# Exploring substitutions in a minibinder against a glycine cleavage H protein

The target was the probable glycine cleavage system H protein of Candidatus Methanomassiliicoccus intestinalis: MADGNEVRDDRYYSKTHEWILIEGDTAKIGMTDYAQEQMSELVYAELPAVGKKYQQGDLFGQVESIKTVAAVNCPADCEVMEINSEIMNDPLIINQSPYDKGWFAVVKIDKPDLSNLLNPEEYRKHIGL

The starting binder was a three-helix design of 63 residues: DAAEEGRKARLIQGLYNLENKLRKTDPRAADRFLRRIDAYAADPDVTVEQLEDLLEEVLDGIR

Co-folded model of the target and the binder:
Amino acid sequence: MADGNEVRDDRYYSKTHEWILIEGDTAKIGMTDYAQEQMSELVYAELPAVGKKYQQGDLFGQVESIKTVAAVNCPADCEVMEINSEIMNDPLIINQSPYDKGWFAVVKIDKPDLSNLLNPEEYRKHIGL
Amino acid sequence: DAAEEGRKARLIQGLYNLENKLRKTDPRAADRFLRRIDAYAADPDVTVEQLEDLLEEVLDGIR
Repeated sequence: MADGNEVRDDRYYSKTHEWILIEGDTAKIGMTDYAQEQMSELVYAELPAVGKKYQQGDLFGQVESIKTVAAVNCPADCEVMEINSEIMNDPLIINQSPYDKGWFAVVKIDKPDLSNLLNPEEYRKHIGL
Repeated sequence: DAAEEGRKARLIQGLYNLENKLRKTDPRAADRFLRRIDAYAADPDVTVEQLEDLLEEVLDGIR
């Protein structure tokens, strides 16, 4: 299980603890190591709808643990191309591998607005590292 | 209320998912949990706390 302190240097972050890994005109979206550690074991995940368009800040999904429920907010304007059905069946994957196996969605993006996102060093400061 | 009933439904789904995961390593424990999960799922008076407590027990079996 990840320890909550990992920040990857290849992606951008929201203040609400979503990450976006941009690869050309597509991206992957998920929740951070910090967020999964704060929530403890996840028992339920609700993912966005394939084919639906979202704006930055929109409700994108939801995760639940025994302790709490947290919204997953969309980090950038996008259209959902694919969801990770494995984490709906086994949300513990998010706890074990938040940056690799625990991705939520693959999305299509066009000139994302990065001004409201944090680079890795800004995100480290945001979570007190 | 409607928010509480929604959470109960999601916790019950979580219990079935975790029982299925546990079954891969401890099928006898998974069978015992399944009976309890089924009983709670059929109980109109089940509480969020009861479901949360059972979730913790199943998670302990996975750890």

The target site combined hydrophobic side chains (Val43, Ile66, Leu92) and the aromatic Tyr44 with acidic ones (Glu41, Glu64, Asp90). From binder helix 1, Arg7 and Arg10 formed salt bridges with target Glu64, and Lys21 paired with target Asp90. Binder helix 3 lay against the target loop bearing Ile66, and binder Arg63, just beyond that helix, paired with target Glu41.

All structures and effects on binding were computed with a model, not measured.

## 1. L59Y

Substituting L59Y in binder helix 3 made the modelled interface deteriorate sharply. Leu59 had nestled among target Glu41, Ile66 and Leu92, whereas the mutant could not be placed reliably on the target. A broad, rigid ring was probably a poor fit for the space that leucine filled. The starting design remained the incumbent.

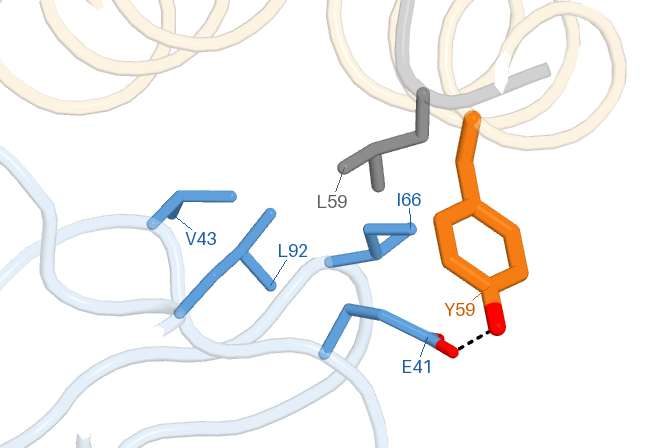
L59Y near target Glu41, Val43, Ile66 and Leu92, with the old side chain gray, the new one orange and target residues blue. The close-ups each come from a single predicted structure, whose polar contacts are dashed; the text counts only contacts that most of the models share.

## 2. L59R

With L59R, the modelled interface also deteriorated severely, and the mutant was discarded. No dependable binding arrangement emerged. Although arginine could in principle pair with target Glu41, putting its charge beside target Ile66 and Leu92 likely cost more than such a pair could repay.

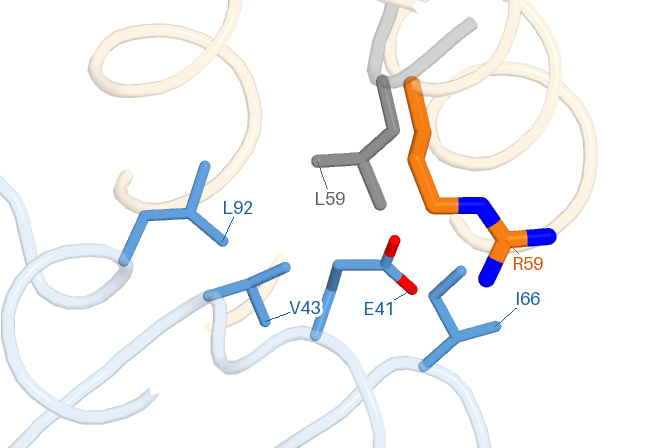
L59R beside target Glu41, Val43, Ile66 and Leu92.

## 3. R10Y

R10Y, in helix 1, caused a large deterioration of the modelled interface and was rejected. Arg10 had rested against target Tyr44 and formed a salt bridge with Glu64, both on strands. The mutant's position on the target was uncertain, but tyrosine may have been too bulky here while offering no well-placed replacement for the bond to Glu64.

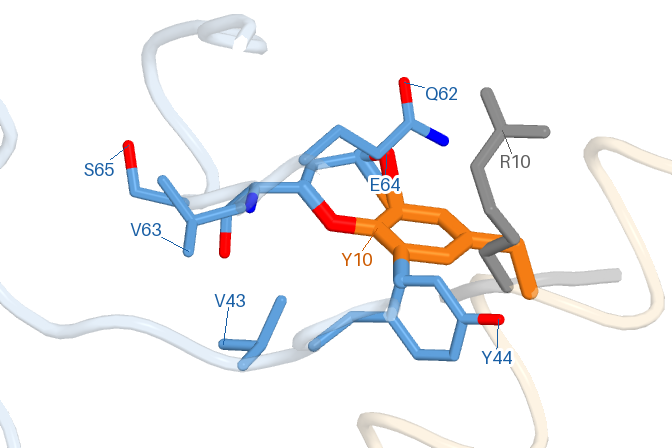
R10Y with target Tyr44, Gln62, Glu64 and their neighbours.

## 4. L55I

The modelled interface improved with L55I, and this helix 3 mutant became the incumbent. Isoleucine met the same target residues as leucine, Val43 and Ile66, so the contacts alone did not explain the gain. Branching closer to the backbone may have matched this hydrophobic surface more snugly.

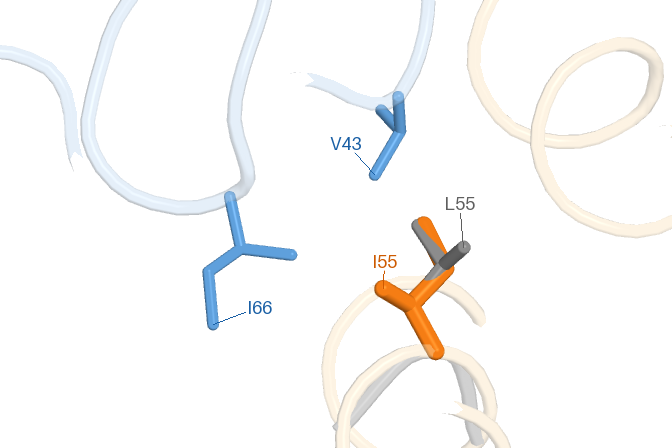
L55I next to target Val43 and Ile66.

## 5. E52M

Adding E52M to the new incumbent made the modelled interface deteriorate, so Glu52 stayed. Both side chains leaned on target Ile66 from helix 3. Elsewhere, however, binder Arg7 lost its hydrogen bonds to the backbone of target Ser65 and Ile66, along with its contact with Val69. That indirect loss plausibly outweighed any benefit of a greasier neighbour for Ile66.

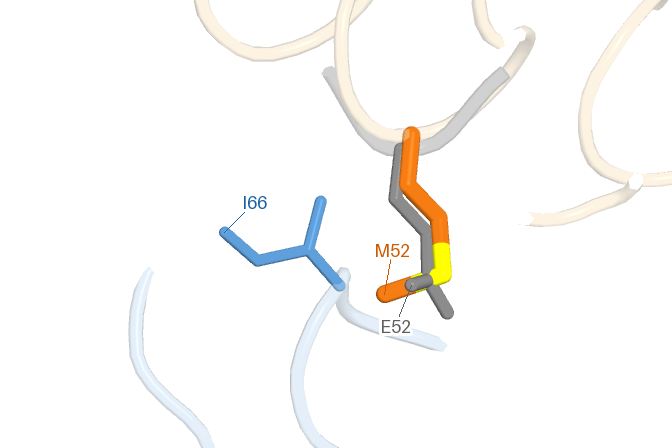
E52M alongside target Ile66.

## 6. R10H

R10H improved the modelled interface and joined L55I in the incumbent. Histidine gave up arginine's salt bridge with target Glu64, but it hydrogen-bonded to both Tyr44 and Glu64 while staying in close contact with them. Its compact ring apparently put polar atoms where the larger tyrosine could not.

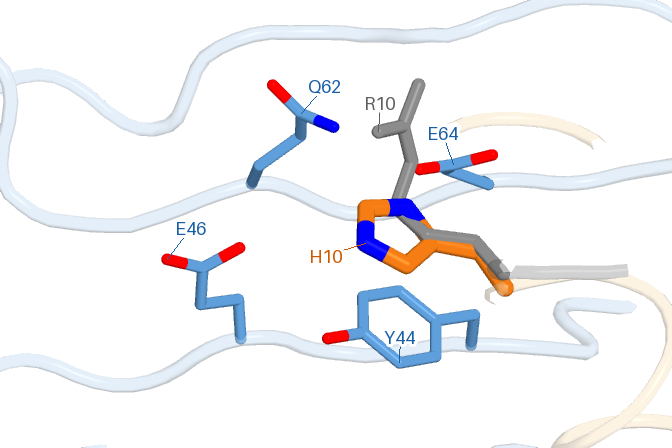
R10H among target Tyr44, Glu46, Gln62 and Glu64.

## 7. E52K

The charge reversal E52K improved the modelled interface further and was carried forward with L55I and R10H. Lysine kept glutamate's contact with target Ile66 and added a hydrogen bond to that residue's backbone. This probably explained the gain: a lysine amine can donate to a backbone carbonyl, which neither glutamate nor methionine side chains normally do.

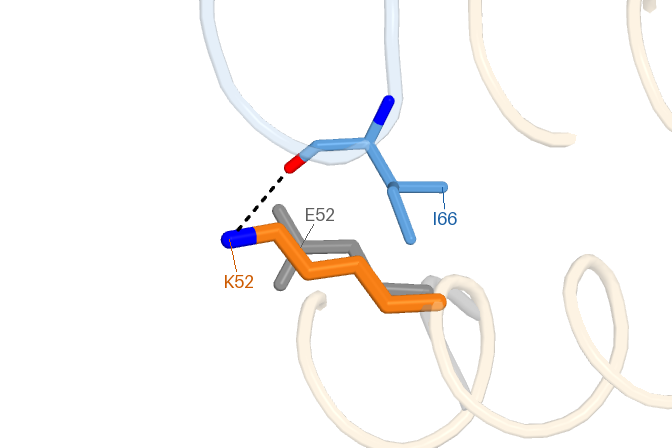
E52K beside target Ile66.

## 8. Y40F

Y40F left the modelled interface essentially unchanged, and the incumbent stood. Neither ring at this helix 2 position engaged the target consistently, so removing the hydroxyl presumably took nothing from the interface.

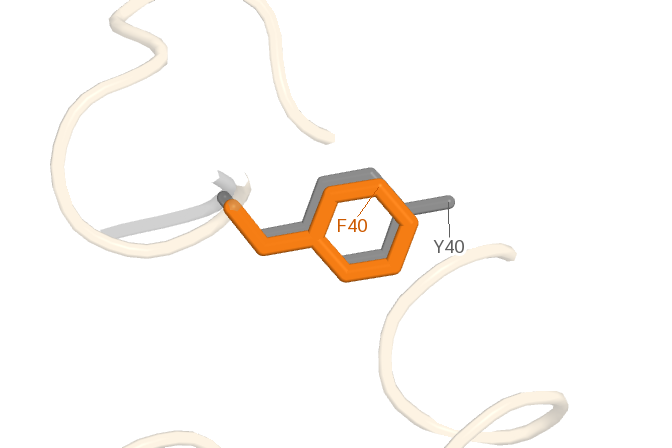
Y40F, with no target residue near enough to draw.

## 9. I62V

The modelled interface held steady under I62V, which was not adopted. Ile62, at the end of helix 3, had no lasting contact with the target, and valine only grazed target Leu92. So marginal a touch seemed to count for little.

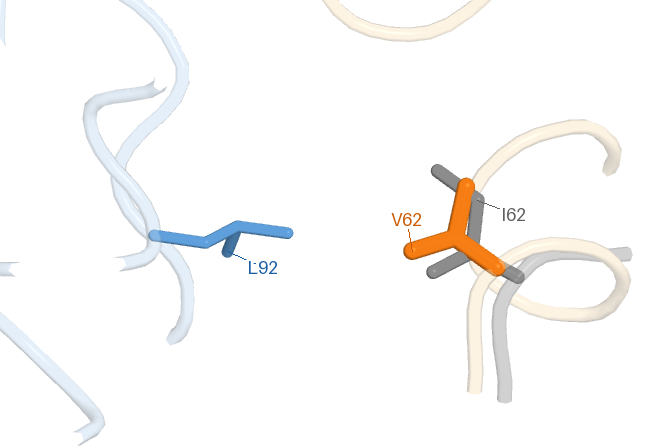
I62V near target Leu92.

## 10. H10F

A steep deterioration of the modelled interface followed H10F, and histidine was retained. His10 had hydrogen-bonded to target Tyr44 and Glu64, which a phenylalanine side chain cannot do, and the mutant yielded no trustworthy complex. Together with R10Y, this suggested that an aromatic ring was not enough and that the position needed suitably placed hydrogen-bonding groups.

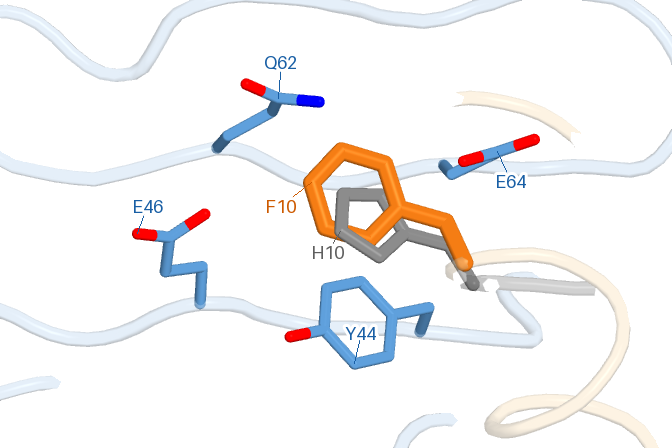
H10F with target Tyr44, Glu46, Gln62 and Glu64.

## 11. K52R

K52R made the modelled interface deteriorate, leaving Lys52 in place. Arginine preserved the positive charge and the hydrogen bond to the backbone of target Ile66, but it no longer packed against that residue. Lysine's advantage seemed to lie in bonding and packing at once, as none of the other residues tried here did.

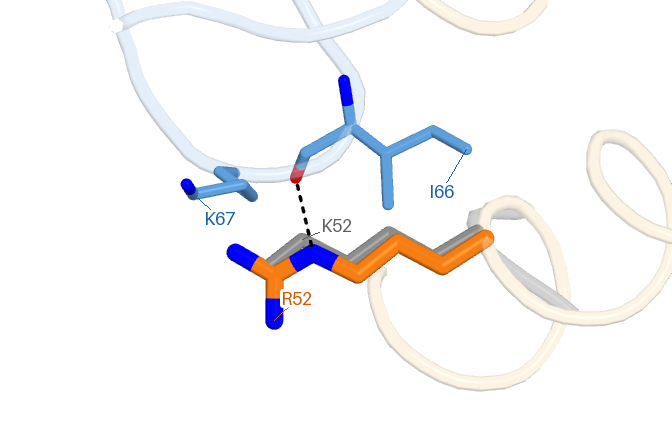
K52R next to target Ile66 and Lys67.

## 12. D31E

D31E made no appreciable difference to the modelled interface and was set aside. It lengthened an acidic side chain in helix 2 by one methylene, but neither version found a stable partner on the target.

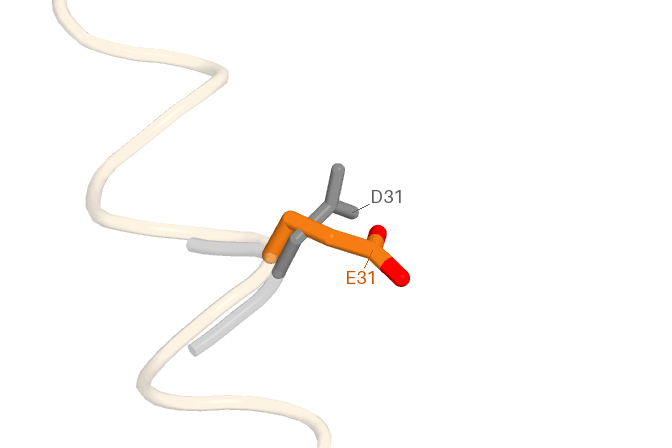
D31E, with no target residue within drawing range.

## 13. L59I

With L59I the modelled interface deteriorated, so leucine was kept. In the incumbent, Leu59 lay against target Glu41 and Leu92, while isoleucine reached only Glu41. The swap that had helped at position 55 thus cost a hydrophobic contact here, suggesting that shape mattered even between side chains of equal size.

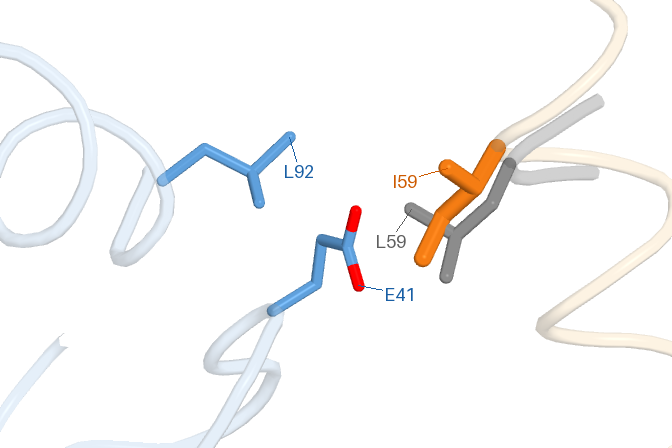
L59I with target Glu41 and Leu92.

## 14. L11K

The modelled interface deteriorated greatly with L11K, and this helix 1 mutant was dropped. Leu11 had only brushed target Val43, and lysine made similarly faint contact with target Glu64 and Ile66. But binder Arg7, one helical turn away, lost its salt bridge with Glu64 and its hydrogen bonds to the backbone of Ser65 and Ile66. The added positive charge may have pushed it out of position.

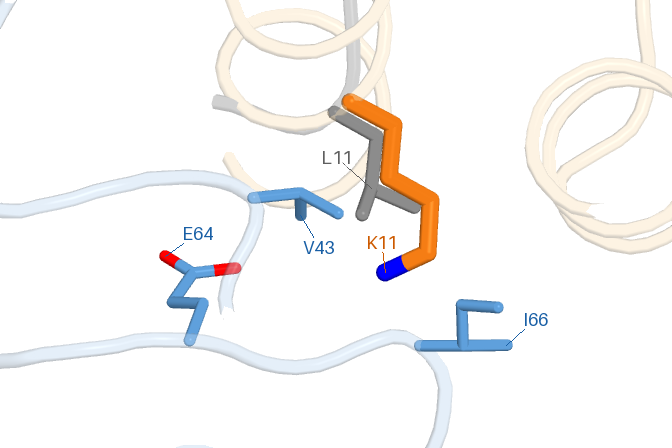
L11K near target Val43, Glu64 and Ile66.

## 15. D1S

After D1S the modelled interface was much as before, and the incumbent was retained. Neither aspartate nor serine at the binder's N-terminus made persistent contact with the target, which likely made the lost charge unimportant.

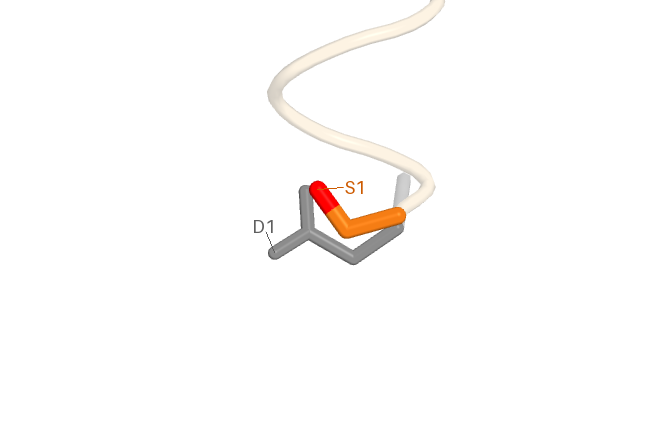
D1S, with no target residue close enough to appear.

## 16. K21R

K21R left the modelled interface about level and was not carried forward. Arginine maintained lysine's salt bridge with target Asp90 and its contact with Leu92, and it added a hydrogen bond to target Gln96. Binder Asn17 also gained a hydrogen bond to the backbone of target Val43 and a contact with Pro91, while binder Ile62 settled against target Leu92. Why these additions brought no net gain was unclear.

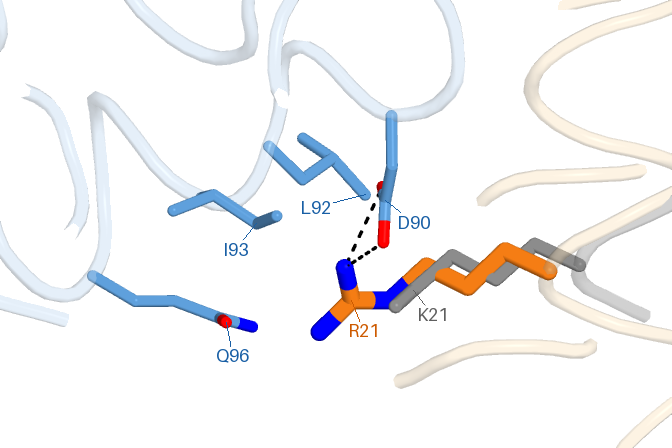
K21R among target Asp90, Leu92, Ile93 and Gln96.

## 17. E56Q

E56Q, in helix 3, caused the modelled interface to deteriorate and was rejected. Glu56 had rested against target Ile66, whereas the neutral glutamine only skimmed it. Looser packing may have been responsible, though the contacts did not reveal why so similar a shape packed less well.

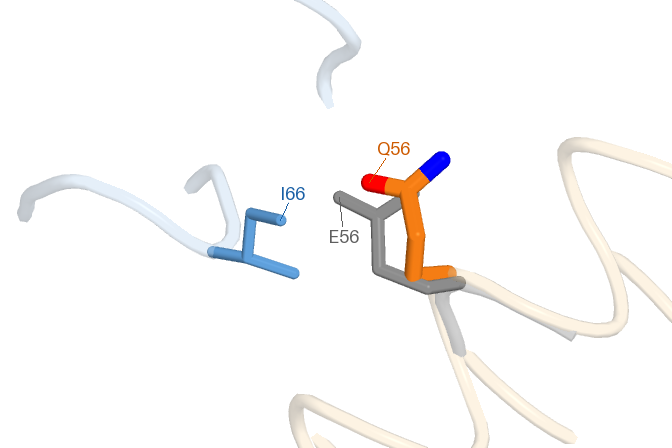
E56Q beside target Ile66.

## What the predictions favored

The best design combined R10H, E52K and L55I, and its confidently modelled interface was greatly improved over the start: DAAEEGRKAHLIQGLYNLENKLRKTDPRAADRFLRRIDAYAADPDVTVEQLKDLIEEVLDGIR

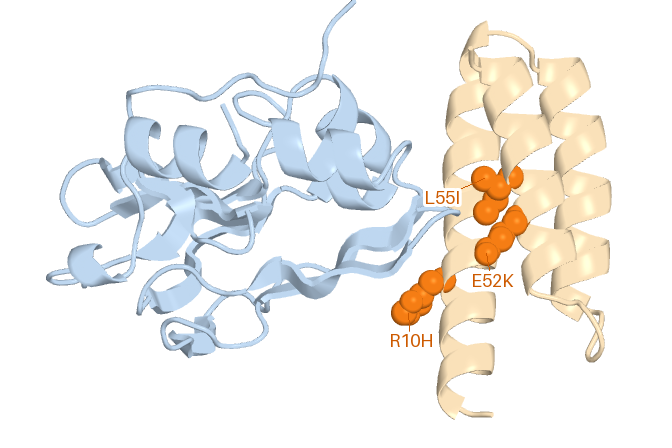
The whole final complex, with the target pale blue, the binder pale orange and side chains that differ from the start as orange spheres.

On binder helix 1, the predictions favored well-placed polar groups. Arg7 held target Glu64 and the backbone of Ser65 and Ile66, while histidine at position 10 bonded to target Tyr44 and Glu64. Further along, binder Gln13 met target Tyr44, Asn17 bonded to the backbone of target Met88, and Leu18 covered target Leu92, although these positions, like Arg7, were never varied. Either lysine or arginine at position 21 suited target Asp90.

On helix 3, they favored aliphatic side chains of particular shapes: isoleucine at 55 against target Val43 and Ile66, and leucine at 59 against target Glu41 and Leu92. Lysine at 52 and glutamate at 56 were the preferred neighbours of target Ile66, and the terminal binder Arg63 kept its salt bridge with Glu41.

The predictions weighed most heavily against phenylalanine or tyrosine at binder position 10, tyrosine or arginine at 59, and lysine at 11. They also disfavored substitutions that disturbed binder Arg7 or loosened packing against target Ile66 or Leu92, even ones as conservative as K52R, E56Q and L59I.